# Fitting a nanobody to a HigA antidote protein

How does a small protein grip a surface that is both oily and charged? The site in question, on a HigA family addiction module antidote protein, mixes hydrophobic and acidic side chains on its helices, beside a loop rich in lysine and proline. Covering such a surface displaces water, and any polar group buried along the way needs a new partner.

The target sequence: MAKRKKLPPVHPGEVLREDYLIPAGVTVNALALALRVPVSRMYDIVNCRRAITPETALRLARHLGTSPEFWLGLQSDYDLEKAQEELEERIQREVQPRERAA

The starting nanobody: QVQLVESGGGLVQAGGSLRLSCAASGSVSSIYLVGWYRQAPGKERELVAAIMIKGDNTYYADSVKGRFTISRDNAKNTVYLQMNSLKPEDTAVYYCAALLRGSRGRYWGQGTQVTVSS

All structures and binding outcomes here are computed, not measured. Residues are numbered sequentially along each chain, without an antibody numbering scheme. Each mutant is built from and compared with the reference, the best design so far. The first reference is the starting nanobody, which has no reliable placement on the target.

## Mutant 1: Y59W, R104I and G105S

These replacements enlarge an aromatic ring in the binder's CDR2 loop, and remove a charge and a glycine from CDR3. The old residues have no known contacts.

The way I read the prediction, the trio is a loss for binding. The mutant cannot be placed reliably either, so contacts offer no explanation.

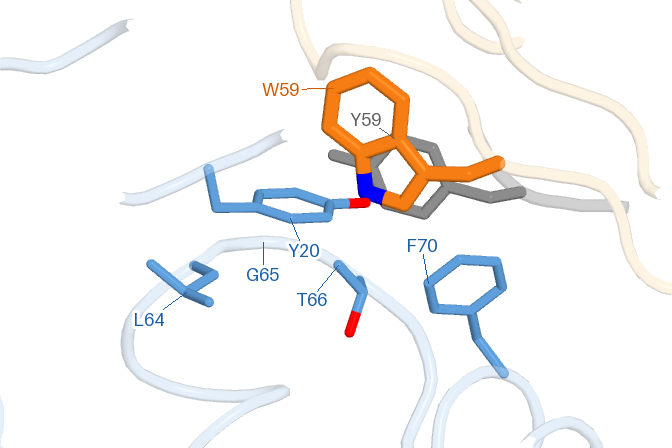
Y59W near target Y20, T66 and F70, with the old side chain gray, the new one orange and target residues blue. In every panel, a dashed line is a polar contact in that particular model; the text follows the consensus of the predictions, so the two can differ.

## Mutant 2: Y32L, K54S and G102R

Each CDR receives a replacement, again with no dependable picture of what the old residues touch.

According to the prediction, this set makes the binder better at holding the target, and it becomes the reference. A defined complex appears, with binder L32 against target V10, L74 and D77, while S54 finds no steady partner. Binder R102 forms salt bridges with target E81 and E85, hydrogen-bonds to the L7 backbone, and lies against K5, P9 and E85. Hydrophobic fit and charge pairing may both help, but this mutant cannot separate them.

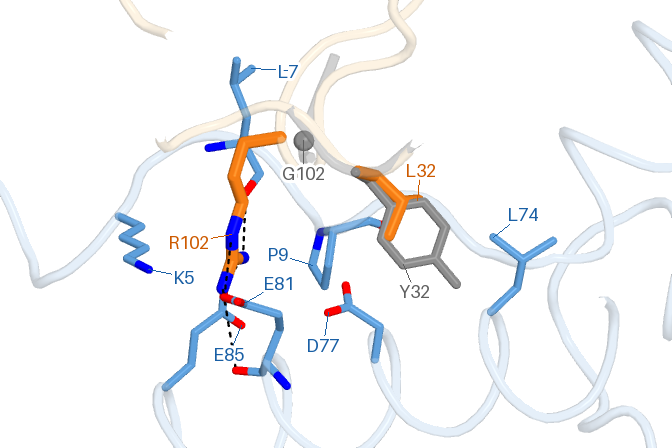
G102R and Y32L with target K5, L7, P9, L74, D77, E81 and E85.

## Mutant 3: G55N and N57S

In CDR2, G55 has no consistent partner, while N57 rests against target E69 and hydrogen-bonds to its backbone.

The status of this pair is improved predicted affinity, and both replacements carry forward. Binder N55 takes over the bond to the E69 backbone, while S57 touches target E69 and F70 and bonds to the F70 backbone. Binder K65 loses its bond to the backbone of target G65. Anchoring CDR2 along more of the helix plausibly outweighs that loss.

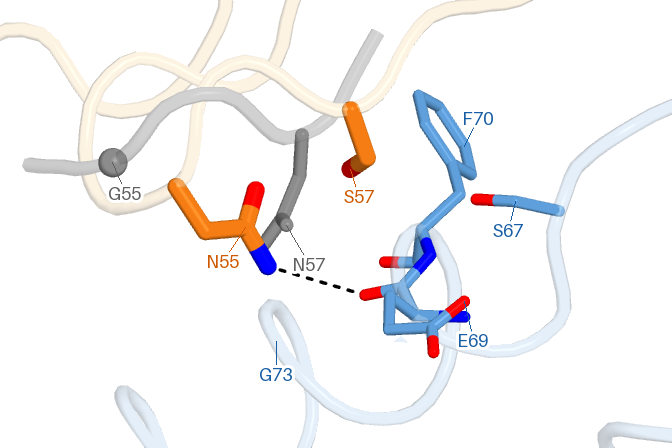
N57S and G55N with target S67, E69, F70 and G73.

## Mutant 4: R102E

This replacement reverses a charge in CDR3. In the reference, R102 pairs with target E81 and E85, bonds to the L7 backbone, and touches P9 and the similarly charged K6.

Consider the prediction for R102E: binding is much worse. The glutamate keeps none of those interactions and sits near target E81, so repulsion probably takes the place of attraction.

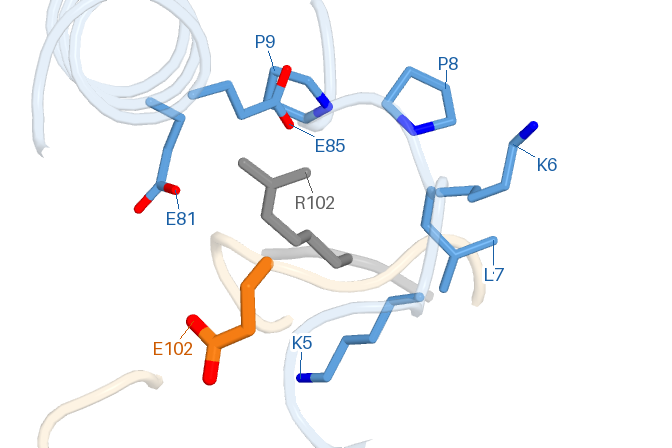
R102E with target K6, L7, P9, E81 and E85.

## Mutant 5: S54G, N55D and R101I

Binder S54 grazes target D77, and N55 bonds to the target's E69 backbone. In CDR3, R101 leans on target E81 and shares a backbone-to-backbone hydrogen bond with V10.

This variant is expected to leave the binder far less able to bind, and it has no reliable placement. Adding an acid and removing a base may be a poor match for an acidic surface, though no single replacement can be blamed.

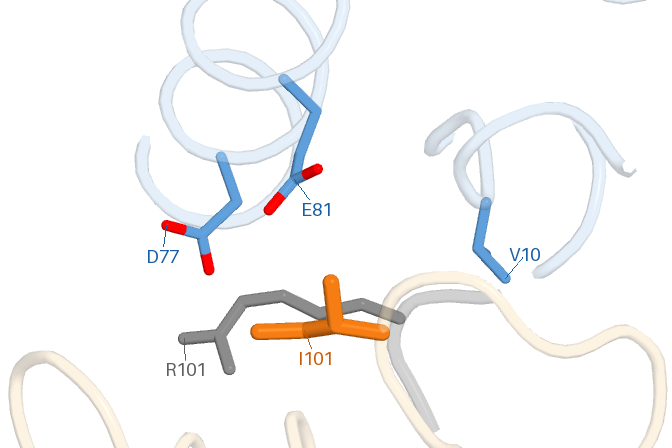
R101I with target V10, D77 and E81.

## Mutant 6: R102H and R104L

Both replacements remove CDR3 arginines. R102 pairs with target E81 and E85, and R104 rests on target L7.

As I see it, the pair is a predicted loss for binding. L104 still touches L7. H102 keeps the L7 backbone bond, contacts L7, P9 and E81, and hydrogen-bonds to E81, but makes no salt bridge. A mostly neutral histidine may only partly substitute for arginine, although R104L could share the cost.

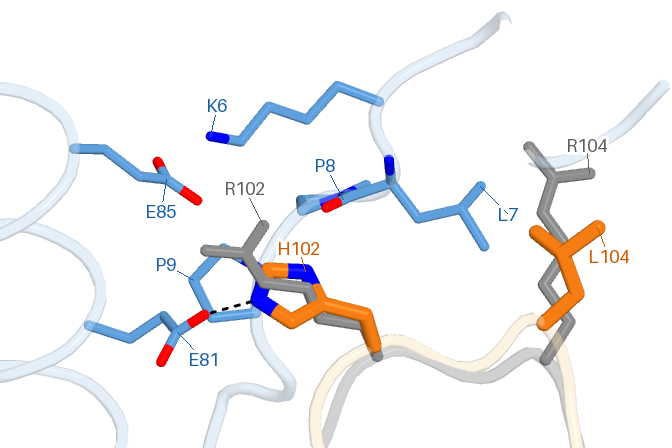
R102H and R104L with target L7, P9, E81 and E85.

## Mutant 7: S57Y and R102L

Binder S57 sits against target E69 and F70, bonding to the F70 backbone, while R102 links the target's L7 loop to E81 and E85.

According to the prediction, these replacements make the binder much worse at holding the target. No trustworthy complex emerges. Leucine cannot form salt bridges and tyrosine may crowd the helix, so either could be responsible.

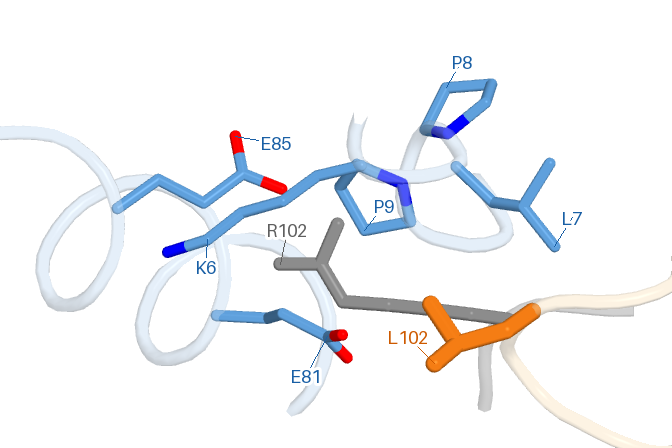
R102L with target K6, L7, P9, E81 and E85.

## Mutant 8: R102D

A short acidic side chain replaces the binder arginine that reaches target E81 and E85.

The status of R102D is sharply diminished predicted affinity, with no settled position on the target. As with glutamate, the likely trouble is a negative charge facing acidic neighbors, which the nearby target K6 apparently cannot offset.

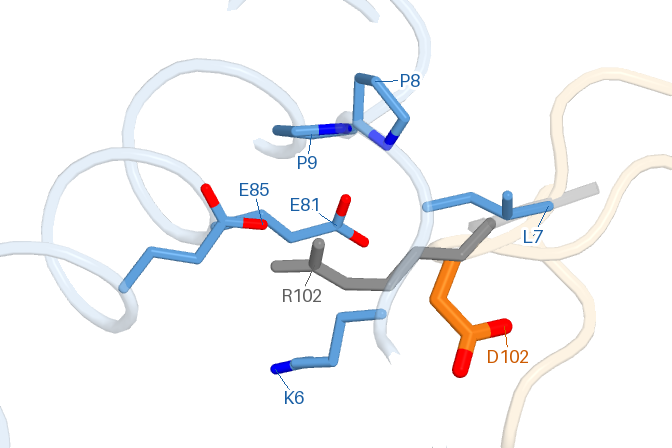
R102D with target K6, L7, P9, E81 and E85.

## Mutant 9: R102K

Lysine puts an amine in place of the guanidinium group of R102, the binder residue that engages target E81, E85, P9 and the L7 backbone.

Consider the modelled result, in which R102K leaves binding about where it is. K102 keeps the salt bridges to E81 and E85 but gives up the L7 bond and P9 contact. Elsewhere, binder K65 gains a bond to the backbone of target L64. A positive charge on a long side chain seems to be the main requirement. With no clear gain, the reference keeps arginine.

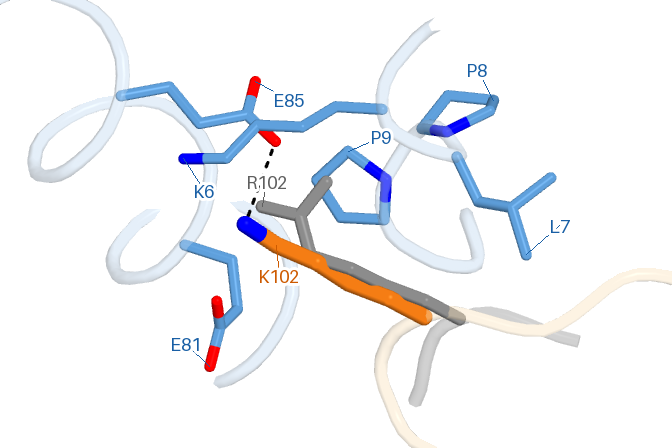
R102K with target K6, L7, P9, E81 and E85.

## Mutant 10: Y59N

In CDR2, the ring of Y59 lies against target Y20, T66 and F70.

The Y59N variant is predicted to leave the binder about as able to bind as before. N59 still touches T66 and F70 and now hydrogen-bonds to Y20, while binder K65 regains its bond to the target's G65 backbone. New polar contacts may compensate for the missing ring. The reference retains Y59.

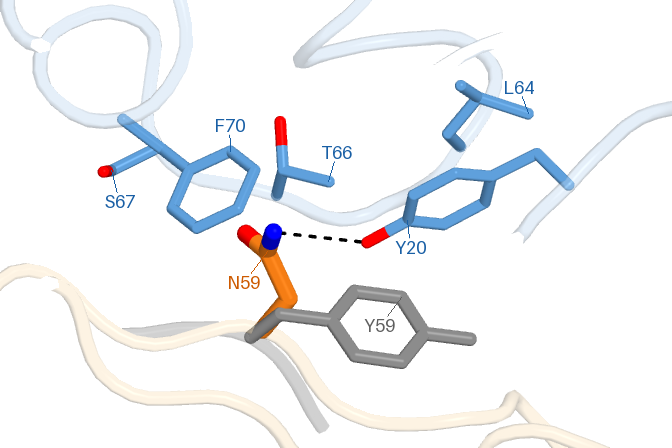
Y59N with target Y20, T66 and F70.

## Mutant 11: G105Y

A large ring replaces G105, a CDR3 residue that only brushes target E14.

The way I see it, G105Y is a loss for computed binding. The tyrosine finds no lasting partner, so the contacts do not explain the drop. Perhaps the loop depends on glycine's backbone freedom.

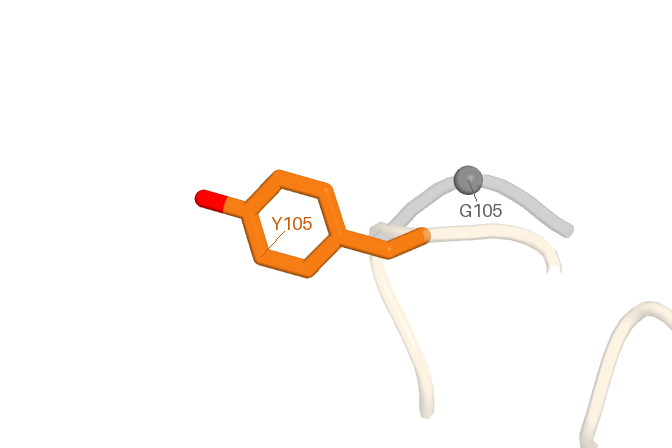
G105Y, with no target residue close enough to be drawn.

## Mutant 12: R102M

Methionine is long and flexible but uncharged. It replaces the binder arginine that pairs with target E81 and E85.

According to the prediction, R102M makes the binder far worse at holding the target, and its placement becomes uncertain. Set beside lysine, this suggests that reach without charge is not enough.

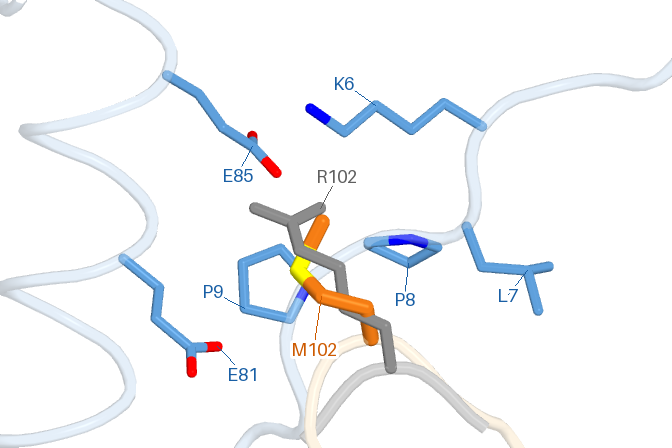
R102M with target K6, L7, P9, E81 and E85.

## Mutant 13: R102W

A broad aromatic ring now takes the place of binder R102, between target P9 and the acidic E81 and E85.

The status of R102W is diminished predicted affinity. W102 lies against P9 and E81 without the salt bridges or the L7 bond. Binder S57 gains a hydrogen bond to target S67, while binder L33 loses touch with target F70. Ring packing may explain why tryptophan costs less than methionine.

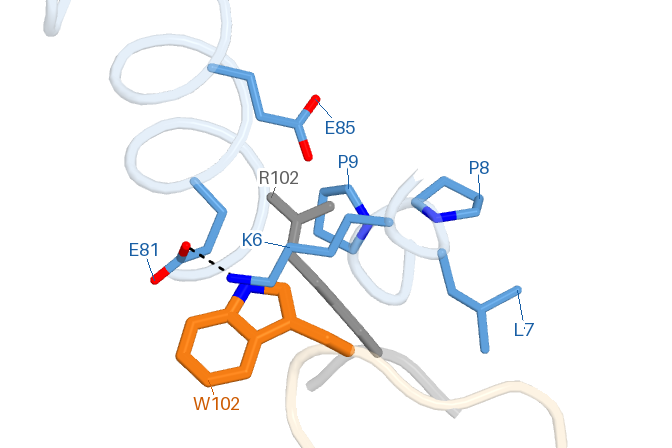
R102W with target K6, L7, P9, E81 and E85.

## Mutant 14: S57R

This replacement puts a long, positive side chain where binder S57 touches target E69 and F70 and bonds to the F70 backbone.

Consider the computed effect, which is weaker binding. R57 touches E69 without forming a salt bridge and loses its hold on F70, although binder R102 packs more closely with target E81 and E85. Arginine probably fits poorly here, and a nearby acid does not guarantee a charge pair.

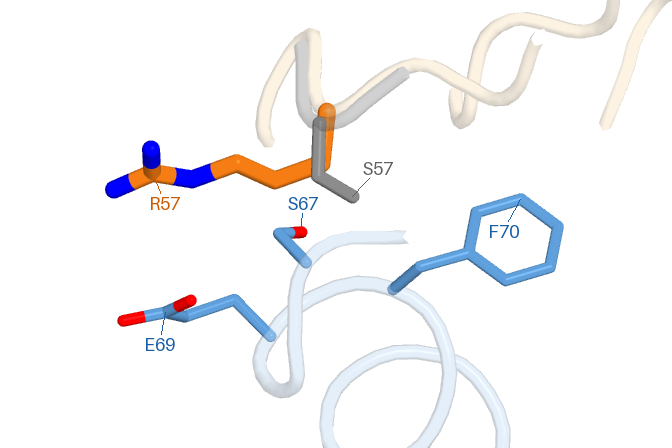
S57R with target S67, E69 and F70.

## Mutant 15: L33W, R101V and R104F

In CDR1, L33 touches target F70. In CDR3, R101 contacts target E81 and the V10 backbone, and R104 meets target L7.

This variant is expected to leave the binder much less able to bind, with no dependable complex to inspect. Crowding at F70 and the removal of positive charge are both plausible causes, and they cannot be told apart here.

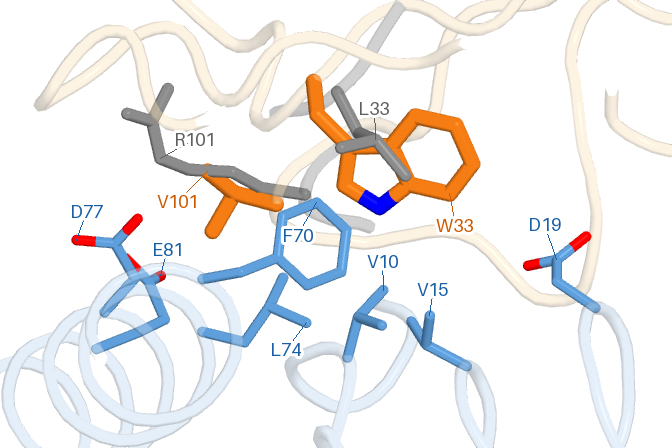
R101V and L33W with target V10, D19, F70, L74 and E81.

## Mutant 16: L100P

Proline restricts the backbone at CDR3 position 100, where leucine makes only glancing contact with target V10.

The way I read the prediction, L100P is a gain for binding, and it joins the reference. P100 itself hardly meets V10 either. However, binder R102 now packs against target L7 and P8 and bonds to the E81 backbone. Proline may act indirectly, holding the loop in a shape that presents the arginine well.

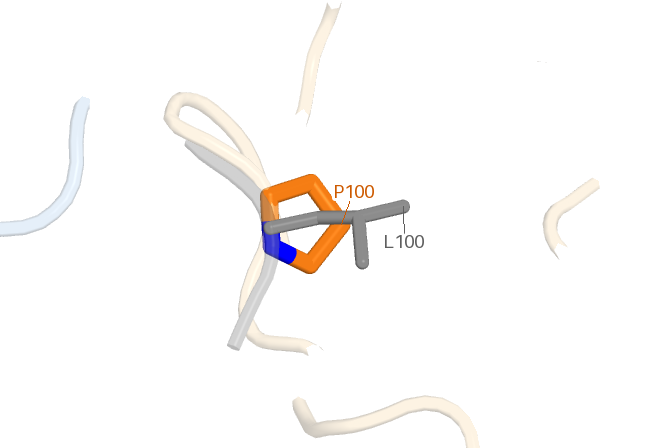
L100P, with no target residue close enough to be drawn.

## Mutant 17: S57N

This replacement restores the starting asparagine where binder S57 touches target E69 and bonds to the F70 backbone.

According to the prediction, S57N makes the binder much worse at holding the target. N57 touches both residues but bonds to the E69 backbone instead, and binder N55 loses its own bond there. Binder R101 trades packing on target E81 for a salt bridge with D77, and R102 loses contact with target K6. The asparagines may compete for one backbone site, whereas serine lets positions 55 and 57 each have a partner.

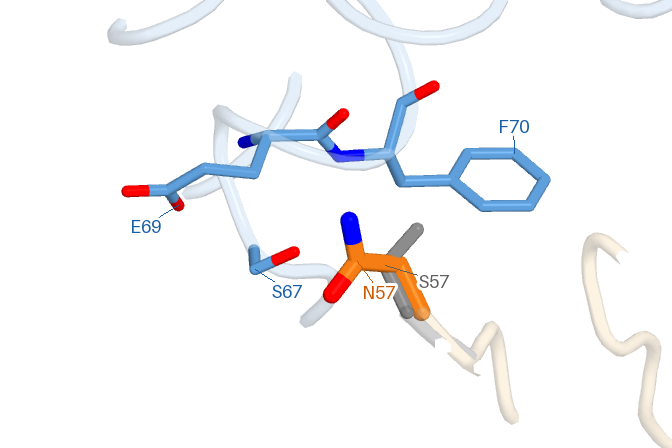
S57N with target S67, E69 and F70.

## Mutant 18: M52L

In CDR2, M52 covers a hydrophobic patch formed by target F70, G73 and L74.

The status of M52L is improved predicted affinity, making this the new reference. L52 covers the same patch. Binder S54 gains a hydrogen bond to target D77, and framework residues Y37 and K65 settle against target D19 and G65 respectively, while R102 leaves target P8. The branched, less flexible leucine may seat the surrounding surface more snugly.

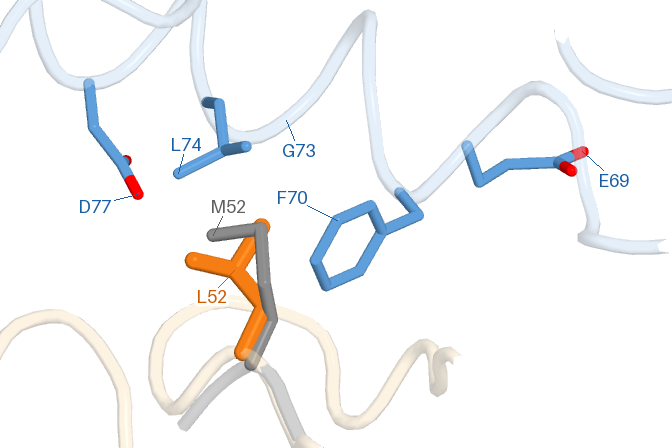
M52L with target F70, G73, L74 and D77.

## Mutant 19: N55I

A hydrophobic side chain replaces binder N55, which hydrogen-bonds to the backbone of target E69.

Consider the prediction for N55I, which is far weaker binding. I55 touches E69 but makes no hydrogen bond. Binder S57 loses its E69 contact and bonds to target S67, while binder K65 bonds to the target's G65 backbone. Those gains apparently cannot make up for the polar anchor at position 55.

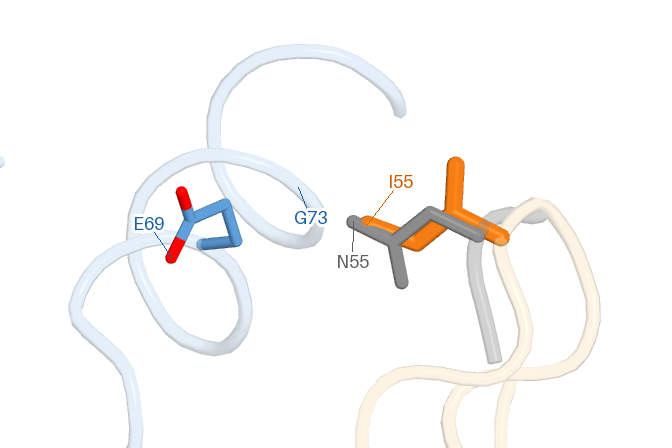
N55I with target E69 and G73.

## The resulting design

The best design is mutant 18, which carries Y32L, M52L, K54S, G55N, N57S, L100P and G102R. It is predicted to bind far better than the starting nanobody, with a confidently modelled interface.

Its sequence: QVQLVESGGGLVQAGGSLRLSCAASGSVSSILLVGWYRQAPGKERELVAAILISNDSTYYADSVKGRFTISRDNAKNTVYLQMNSLKPEDTAVYYCAALPRRSRGRYWGQGTQVTVSS

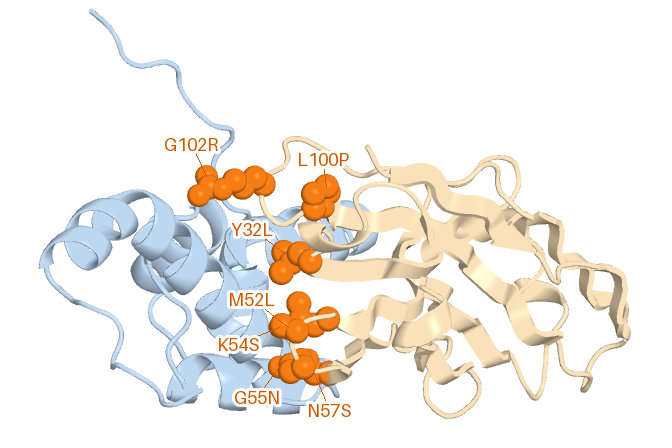
The whole final complex, with the target pale blue, the binder pale orange and side chains that differ from the start as orange spheres.

## What this target wants from a binder

The predictions favor a long, positive side chain at binder position 102, facing target E81 and E85. Arginine and lysine do about equally well, and proline at 100 seems to help position the loop. Nearby in the final model, binder R101 pairs with target E81 and bonds to the V10 backbone, while R106 pairs with target D19.

Over the target's hydrophobic V10, F70 and L74, the favored design places leucines at 32, 33, 52 and 99, though only the one at 52 is tested alone. Beside them, the predictions favor small polar residues that bond to the target's backbone: asparagine at 55 for E69, and serine at 57 for F70. Position 59 accepts either tyrosine or asparagine.

The same predictions argue against acidic or uncharged side chains at 102, isoleucine at 55, asparagine or arginine at 57, and tyrosine in place of glycine at 105.